Biochemist: The target is the bacterial mitomycin resistance protein: MDTETRKLRDLAGVGRAMEEDFHLLGIRTVEALASSDGDLLYKKLCAKKKVHQDPCVLDTFRCAVAQARNPKLPIEQRNWWWWSRRRKAGKA

The starting antibody Fv, numbered sequentially along each chain, is: VH: QVQLVQSGAEVKKPGSSVKVSCKASGGTFSTYIFSWVRQAPGQGLEYLGYIHAKYDFVRYNQKFKGRVTITADKSTSTAYMELSSLRSEDTAVYYCARSDEPEALAYSLAYWGQGTMVTVSS VL: DVVMTQSPLSLPVTLGQPASISCRSSQSFGEEFQRKFFYWFQQRPGQSPRRLIYKLSTRSSGVPDRFSGSGSGTDFTLKISRVEAEDVGVYYCMQNYENPPTFGQGTKLEIK

Folding the sequences together gives this model.
């Protein structure tokens, strides 16, 4: 039987603050995060906090969702700045 | 009962635009994911994009970037898809489809509208 | 874009016999977590598509248990244990792991 054993904090770049943001969004498991659109989660966070979030938050959300969806995500793609470079290049 | 009722068939000239509507009933419109999919005559299915009206969020298939616009009117529970700069290869049945759970992509495309035939000819 | 390749494209089946439709993806989604992102749709003649299977193997509401989905890596399968007359139509696989979601080209199931 295949089961997800990772916690949100096991994902690279997901610290206490980011975990709290996911909890605010109703995301408590890696499986729930994997079923989400990272860009939509970013929009929801901005709405819930009623404050525009730094674009780096979008990059970290995209990174976290990619890791949730693929435990074997290439090492380079587990770094939020890989996603930041993609966004700035217009490839996001 | 979930129902998605689309606007009627349209015949268009190349270079023009078409806007298809999808009126939804059953559930809270703004929380569900509404997707647009098309099917050329005798062909398979092609995804265009989706909207989440509560957060004014749209994701497009990059193939159609710049030509497709997906919007929603929460007050009438209606989703819209507009395709501009029409070409003969855009002739297709255009479908809207709704998720069966709020906000979850894994549950997308659960309920389908009846389709809207758009014919592009000179 | 991820290409989804179905086989066969045409599937004549004797009523009451099993049927099997294959779908192969151009990218490996190789881990069991990717099973959440595979779907099968049924389109009966003259009708809109109907979601048959989602999350690889979960049947949508109202779908008979003679339909089952499975697969791993790049290879995915829809099985019908006993084909009935109402099963005539075109079947599409879809992946929603990579943007954009992409469909297979379809498999036409006919009763011979």

Structural biologist: All the structures and changes in binding here are computed predictions, not measurements.

Biochemist: What happens in the first trial, with L:glutamate 32 to aspartate in the light chain?

Structural biologist: L:Glu32 rests against target Asp2. Predicted affinity holds about level. The shorter acid only grazes target Asp2 and Thr3, suggesting that glutamate's extra reach adds little.

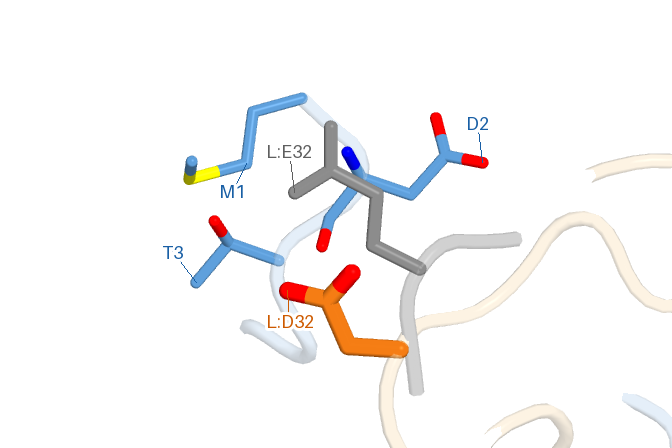
L:glutamate 32 to aspartate near target Asp2 and Thr3, with the old binder overlaid on the new pose, the old side chain gray, the new one orange and target residues blue. Only one of the repeated predictions is pictured each time, with dashes for its possible hydrogen bonds; the text follows the consensus of the predictions, so the two can differ.

Biochemist: And H:arginine 59 to tyrosine, in the heavy chain?

Structural biologist: H:Arg59, in CDR-H2, forms salt bridges with target Asp37 and Asp39. Computed binding goes down sharply. The variant cannot be placed reliably, but a neutral ring is probably a poor replacement for a positive charge beside those acids.

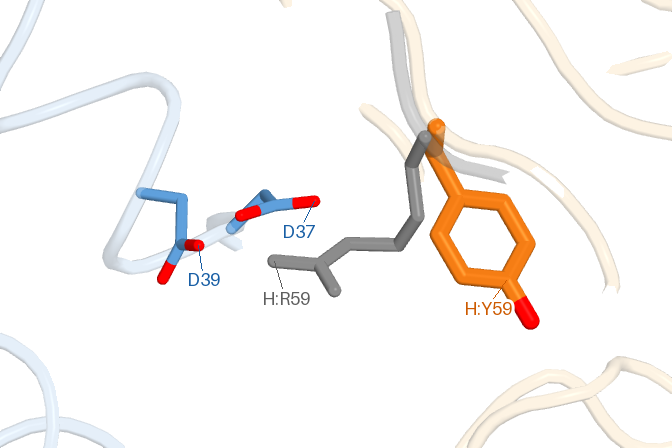
H:arginine 59 to tyrosine, with target Asp37 and Asp39.

Biochemist: What about H:aspartate 56 to serine?

Structural biologist: H:Asp56 has no consistent contact with the target. The variant ranks about the same. Serine just brushes target Lys43, so this side chain seems to matter little.

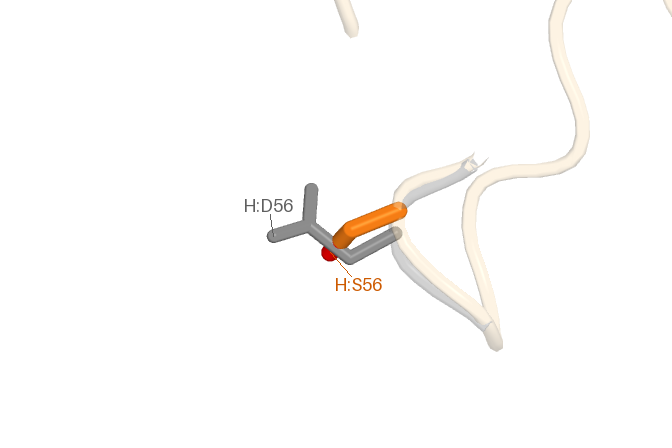
H:aspartate 56 to serine, with no target residue close enough to show.

Biochemist: Next door, H:phenylalanine 57 to tyrosine?

Structural biologist: H:Phe57 lies against target Asp37, Asp39 and Leu40. The variant is predicted to bind worse. The added hydroxyl may be awkward to accommodate in this design, though the pose is too uncertain to tell.

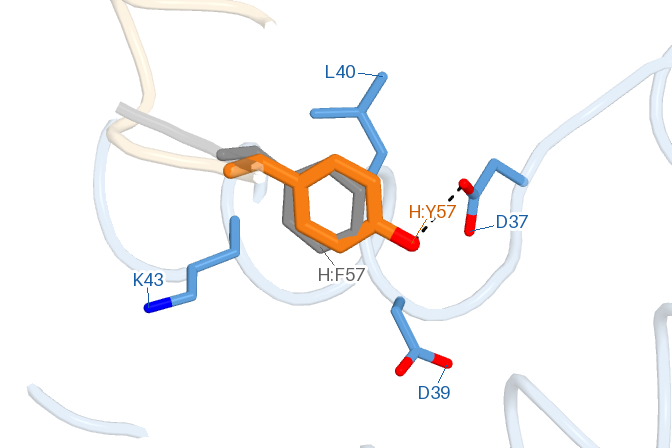
H:phenylalanine 57 to tyrosine, with target Asp37, Asp39, Leu40 and Lys43.

Biochemist: How does H:alanine 104 to tyrosine fare?

Structural biologist: H:Ala104, in CDR-H3, makes no lasting contact. Computed binding hardly moves, so the starting design remains the running best. The ring meets target Ser35, and H:Leu105 gains a backbone-to-backbone hydrogen bond with that serine, without evident benefit.

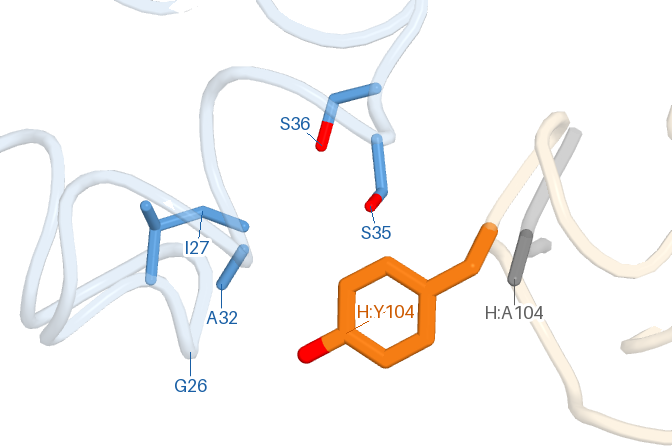
H:alanine 104 to tyrosine, with target Ala32, Ser35 and Ser36.

Biochemist: What about L:glutamate 32 to proline together with L:tyrosine 97 to leucine?

Structural biologist: L:Glu32 touches target Asp2, while L:Tyr97, in CDR-L3, lies against target Arg69 and makes a backbone hydrogen bond to it. The pair ranks higher and becomes the running best. Proline still touches Asp2, and leucine meets Arg69 without the hydrogen bond. The backbone bond from H:Leu105 to target Ser35 also appears. Proline may stiffen CDR-L1 while removing an acid beside an acid, but neither substitution can be credited alone.

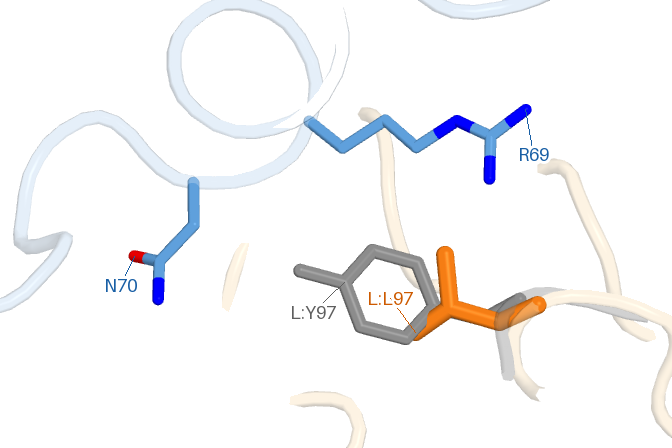
L:tyrosine 97 to leucine, with target Arg69 and Asn70.

Biochemist: On that background, H:phenylalanine 57 to asparagine?

Structural biologist: The ring now contacts target Asp37, Asp39, Leu40 and Lys43. Predicted affinity is about unchanged. Asparagine hydrogen-bonds to Asp37 and still meets Asp39 and Leu40, so a polar contact may compensate for the lost ring.

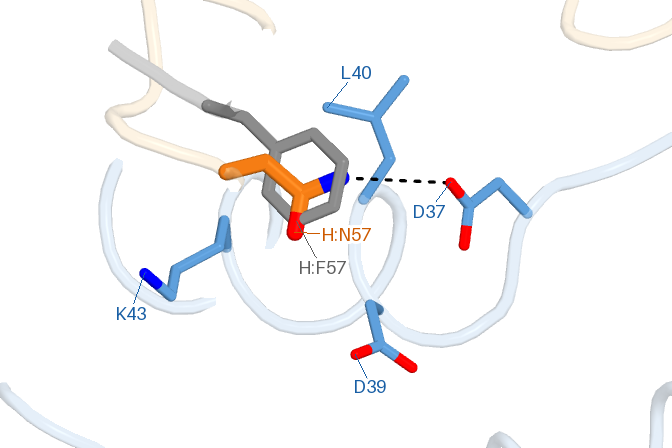
H:phenylalanine 57 to asparagine, with target Asp37, Asp39, Leu40 and Lys43.

Biochemist: And H:tyrosine 55 to arginine?

Structural biologist: H:Tyr55 covers Leu40, Lys44 and Ala47 on a target helix. Predicted affinity falls, and no dependable pose emerges. A likely reason is that arginine gives up the aromatic surface and brings positive charge toward a lysine-rich stretch.

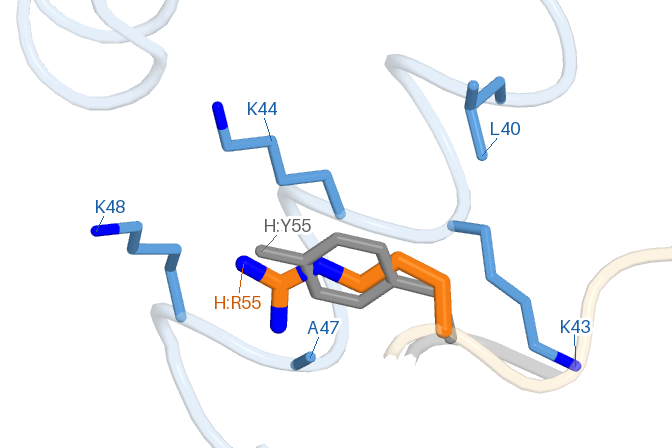
H:tyrosine 55 to arginine, with target Leu40, Lys43, Lys44, Ala47 and Lys48.

Biochemist: What comes of H:glutamate 103 to arginine plus L:phenylalanine 37 to histidine?

Structural biologist: H:Glu103 forms a salt bridge with target Lys44, and L:Phe37 touches target Ala34, Ser35 and Arg69. The pair ranks about level with the running best and is not kept. Arginine scarcely reaches Lys44, and histidine retains only Ser35. Meanwhile L:Phe33 gains contact with target Ala68, Arg69 and Pro71, which may offset the losses.

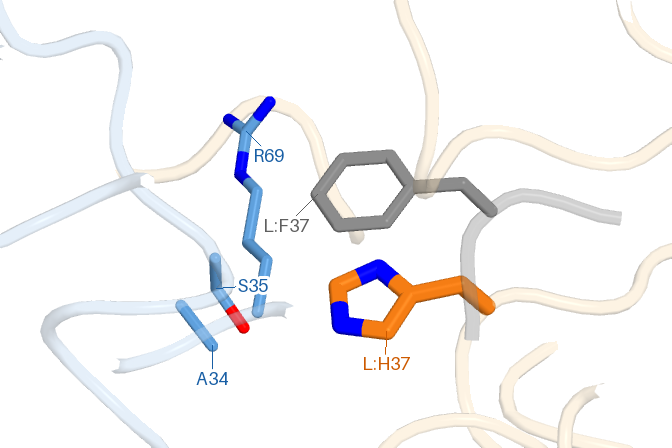
L:phenylalanine 37 to histidine, with target Ala34, Ser35 and Arg69.

Biochemist: How about H:tyrosine 55 to tryptophan?

Structural biologist: The tyrosine sits on target Leu40, Lys44 and Ala47. The variant is predicted to bind about as well. Tryptophan keeps Leu40 and Lys44 and adds a backbone hydrogen bond to target Lys43, though H:His52 loses touch with Leu40. Set beside the arginine result, this suggests that the helix suits an uncharged aromatic ring.

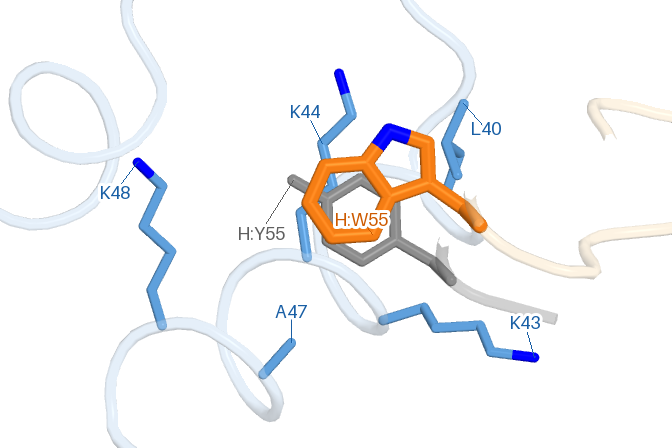
H:tyrosine 55 to tryptophan, with target Leu40, Lys43, Lys44 and Ala47.

Biochemist: And L:glutamate 31 to aspartate?

Structural biologist: L:Glu31 lies along the target loop of Asn70, Pro71 and Lys72, forming a salt bridge with the lysine. Computed binding stays much the same. Aspartate keeps only Pro71, while L:Lys36 gains a salt bridge to the target's own Glu31. The Lys72 pairing appears dispensable.

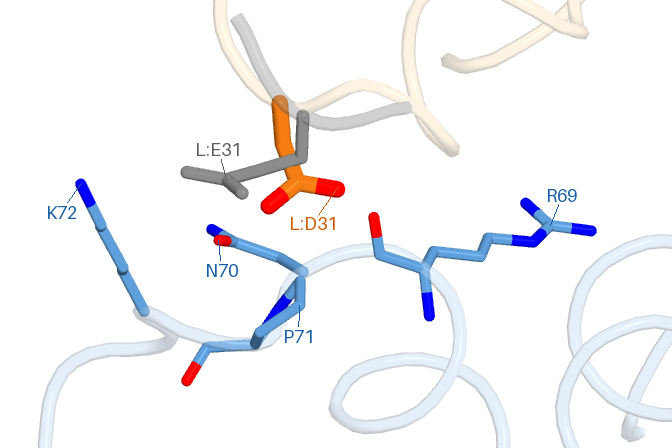
L:glutamate 31 to aspartate, with target Asn70, Pro71 and Lys72.

Biochemist: What about H:tyrosine 107 to aspartate with L:glutamate 31 to glycine?

Structural biologist: H:Tyr107 has no regular partner on the target, and L:Glu31 has the loop contacts just described. The ranking barely shifts, so the running best stands. Neither new residue holds a contact, although L:Gln34 now meets target Arg69. Again the Lys72 bridge seems to add little, as is common when water competes for the charges.

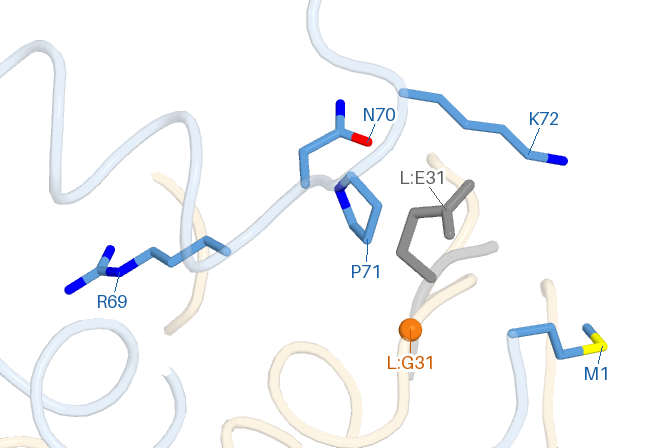
L:glutamate 31 to glycine, with target Arg69, Asn70, Pro71 and Lys72.

Biochemist: And H:arginine 59 to tyrosine combined with L:lysine 36 to arginine?

Structural biologist: H:Arg59 pairs with target Asp37 and Asp39, while L:Lys36 only skims target Glu31. This variant ranks lower. Neither replacement keeps a stable contact. The lost salt bridges are the likelier cause, since the same tyrosine alone lowers computed binding in the starting design.

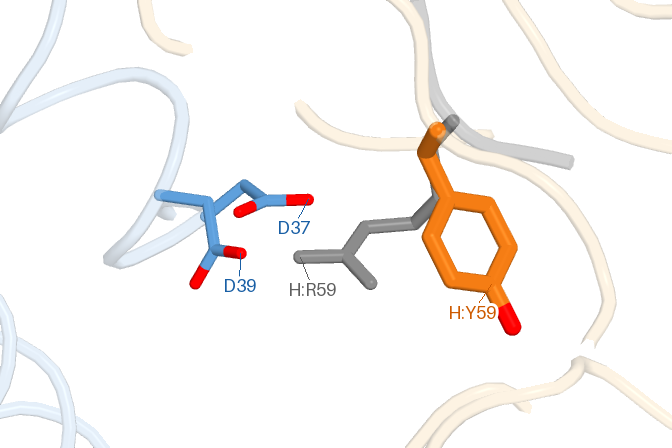
H:arginine 59 to tyrosine, with target Asp37 and Asp39.

Biochemist: What does H:alanine 104 to asparagine do?

Structural biologist: In the running best, H:Ala104 grazes target Ser35. Predicted affinity rises, and the substitution is carried forward. Asparagine also only grazes Ser35, so its own contacts do not explain the gain. Elsewhere, H:Leu105 settles against Ser35, and H:Tyr55 and H:Asp56 gain backbone hydrogen bonds to target Lys43, while L:Phe37 loses target Ala34 and Arg69. The effect may be indirect, through how the heavy-chain loops sit.

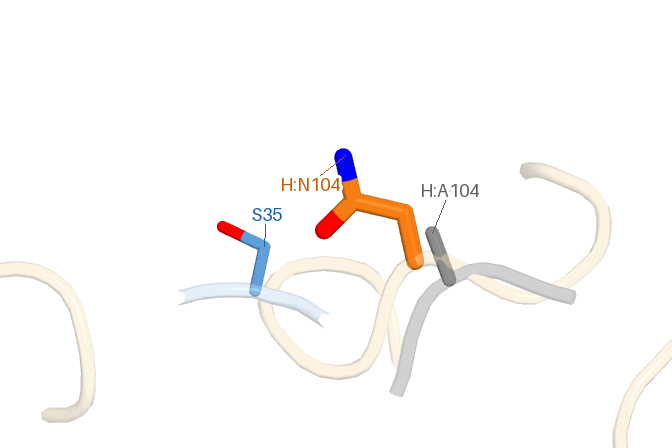
H:alanine 104 to asparagine, with target Ser35.

Biochemist: How does L:arginine 35 to tyrosine fare?

Structural biologist: L:Arg35 forms a salt bridge with target Asp2. There is little change in computed binding. Tyrosine finds no lasting partner, while L:Phe33 trades target Glu31 for Ala68 and Pro71. A bridge to the end of the target chain is probably worth little.

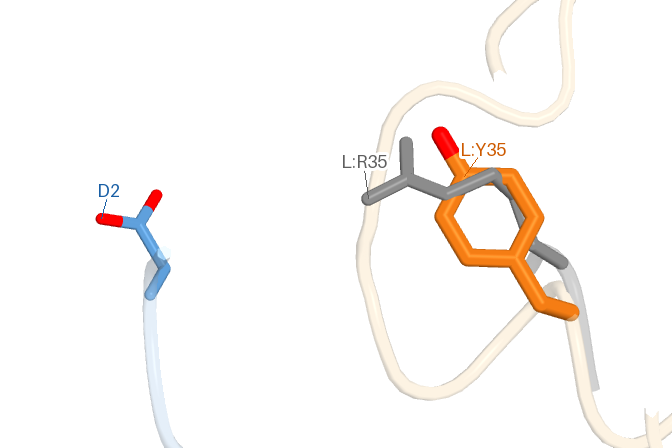
L:arginine 35 to tyrosine, with target Asp2.

Biochemist: And H:phenylalanine 57 to tyrosine on the present background?

Structural biologist: H:Phe57 rests on target Asp37, Asp39 and Leu40. This time the variant ranks about the same, and phenylalanine stays. Tyrosine keeps those contacts and hydrogen-bonds to Asp37, but H:Arg59 loses its bridge to Asp39, and the backbone bonds to target Lys43 disappear. Gains and losses may cancel. Given its earlier lower ranking, tyrosine's effect seems to depend on the surrounding sequence.

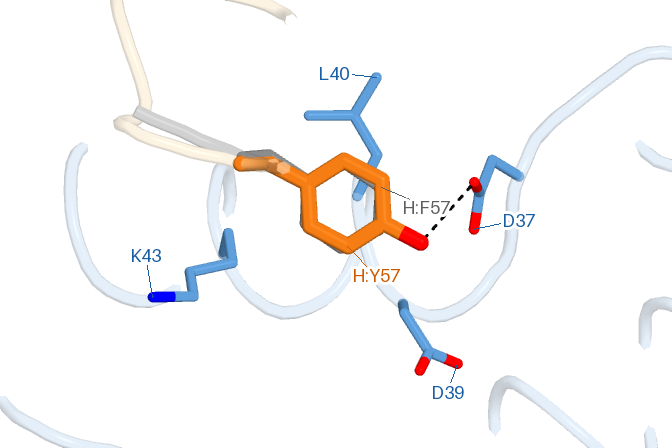
H:phenylalanine 57 to tyrosine, with target Asp37, Asp39, Leu40 and Lys43.

Biochemist: What about H:glutamate 103 to aspartate?

Structural biologist: H:Glu103 leans on target Lys44 and pairs with its charge. Predicted affinity stays about level. Aspartate preserves the salt bridge, so the longer side chain seems unnecessary.

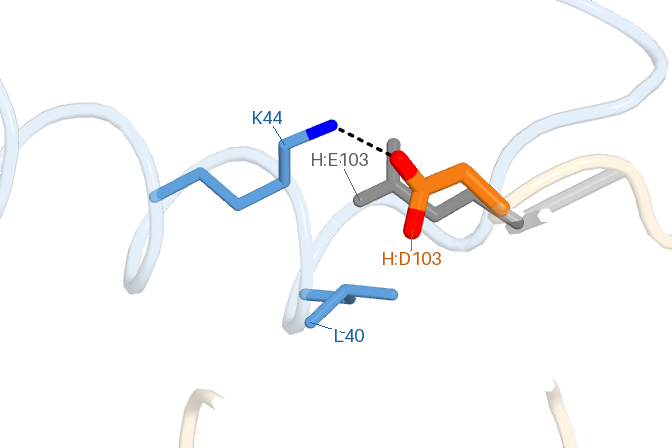
H:glutamate 103 to aspartate, with target Leu40 and Lys44.

Biochemist: And L:phenylalanine 33 to isoleucine?

Structural biologist: L:Phe33, in CDR-L1, touches target Glu31 and Ala34. Computed binding goes up, making this the running best. Isoleucine keeps those contacts and also reaches target Arg69 and Pro71, while L:Phe37 regains Ala34. The compact, branched side chain may fit between these patches better than a flat ring.

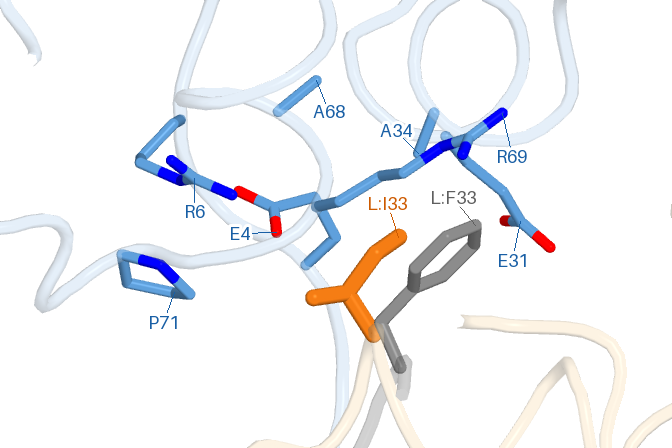
L:phenylalanine 33 to isoleucine, with target Glu31, Ala34, Arg69 and Pro71.

Biochemist: Which design ranks highest overall?

Structural biologist: The one carrying H:Asn104, L:Pro32, L:Ile33 and L:Leu97. It is predicted to bind far better than the start, and its interface is modelled with confidence: VH: QVQLVQSGAEVKKPGSSVKVSCKASGGTFSTYIFSWVRQAPGQGLEYLGYIHAKYDFVRYNQKFKGRVTITADKSTSTAYMELSSLRSEDTAVYYCARSDEPENLAYSLAYWGQGTMVTVSS VL: DVVMTQSPLSLPVTLGQPASISCRSSQSFGEPIQRKFFYWFQQRPGQSPRRLIYKLSTRSSGVPDRFSGSGSGTDFTLKISRVEAEDVGVYYCMQNLENPPTFGQGTKLEIK

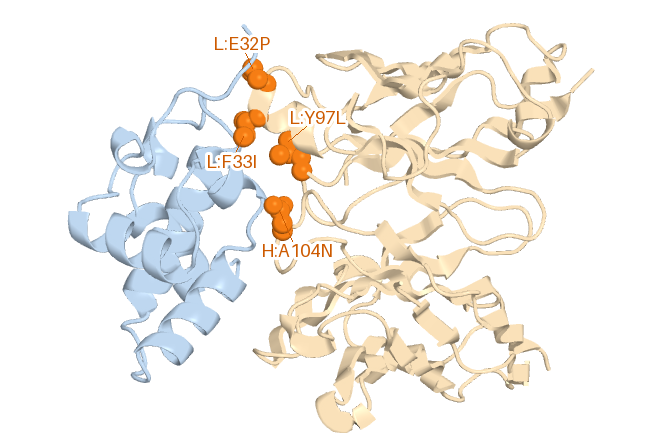
The whole final complex, with the target pale blue, the binder pale orange and side chains that differ from the start as orange spheres.

Biochemist: So what does this target want from a binder?

Structural biologist: The predictions favor a positive charge at H:59, where arginine faces target Asp37 and Asp39, and an aromatic ring at H:55 against target Leu40 and Lys44. H:57 accepts phenylalanine or asparagine. Around them, H:Tyr50 hydrogen-bonds to target Asp37, H:His52 meets target Leu40, and H:Leu105 holds target Ser35 through its backbone, with asparagine favored at H:104.

In the light chain, they favor a branched hydrophobic residue, isoleucine, at L:33 between target Ala34 and Pro71, along with L:Pro32 and L:Leu97 as a pair. The salt bridges to target Asp2, Lys72 and perhaps Lys44 look negotiable. The predictions argue against trading H:Arg59 for tyrosine or putting arginine at H:55, and tyrosine at H:57 is neutral at best.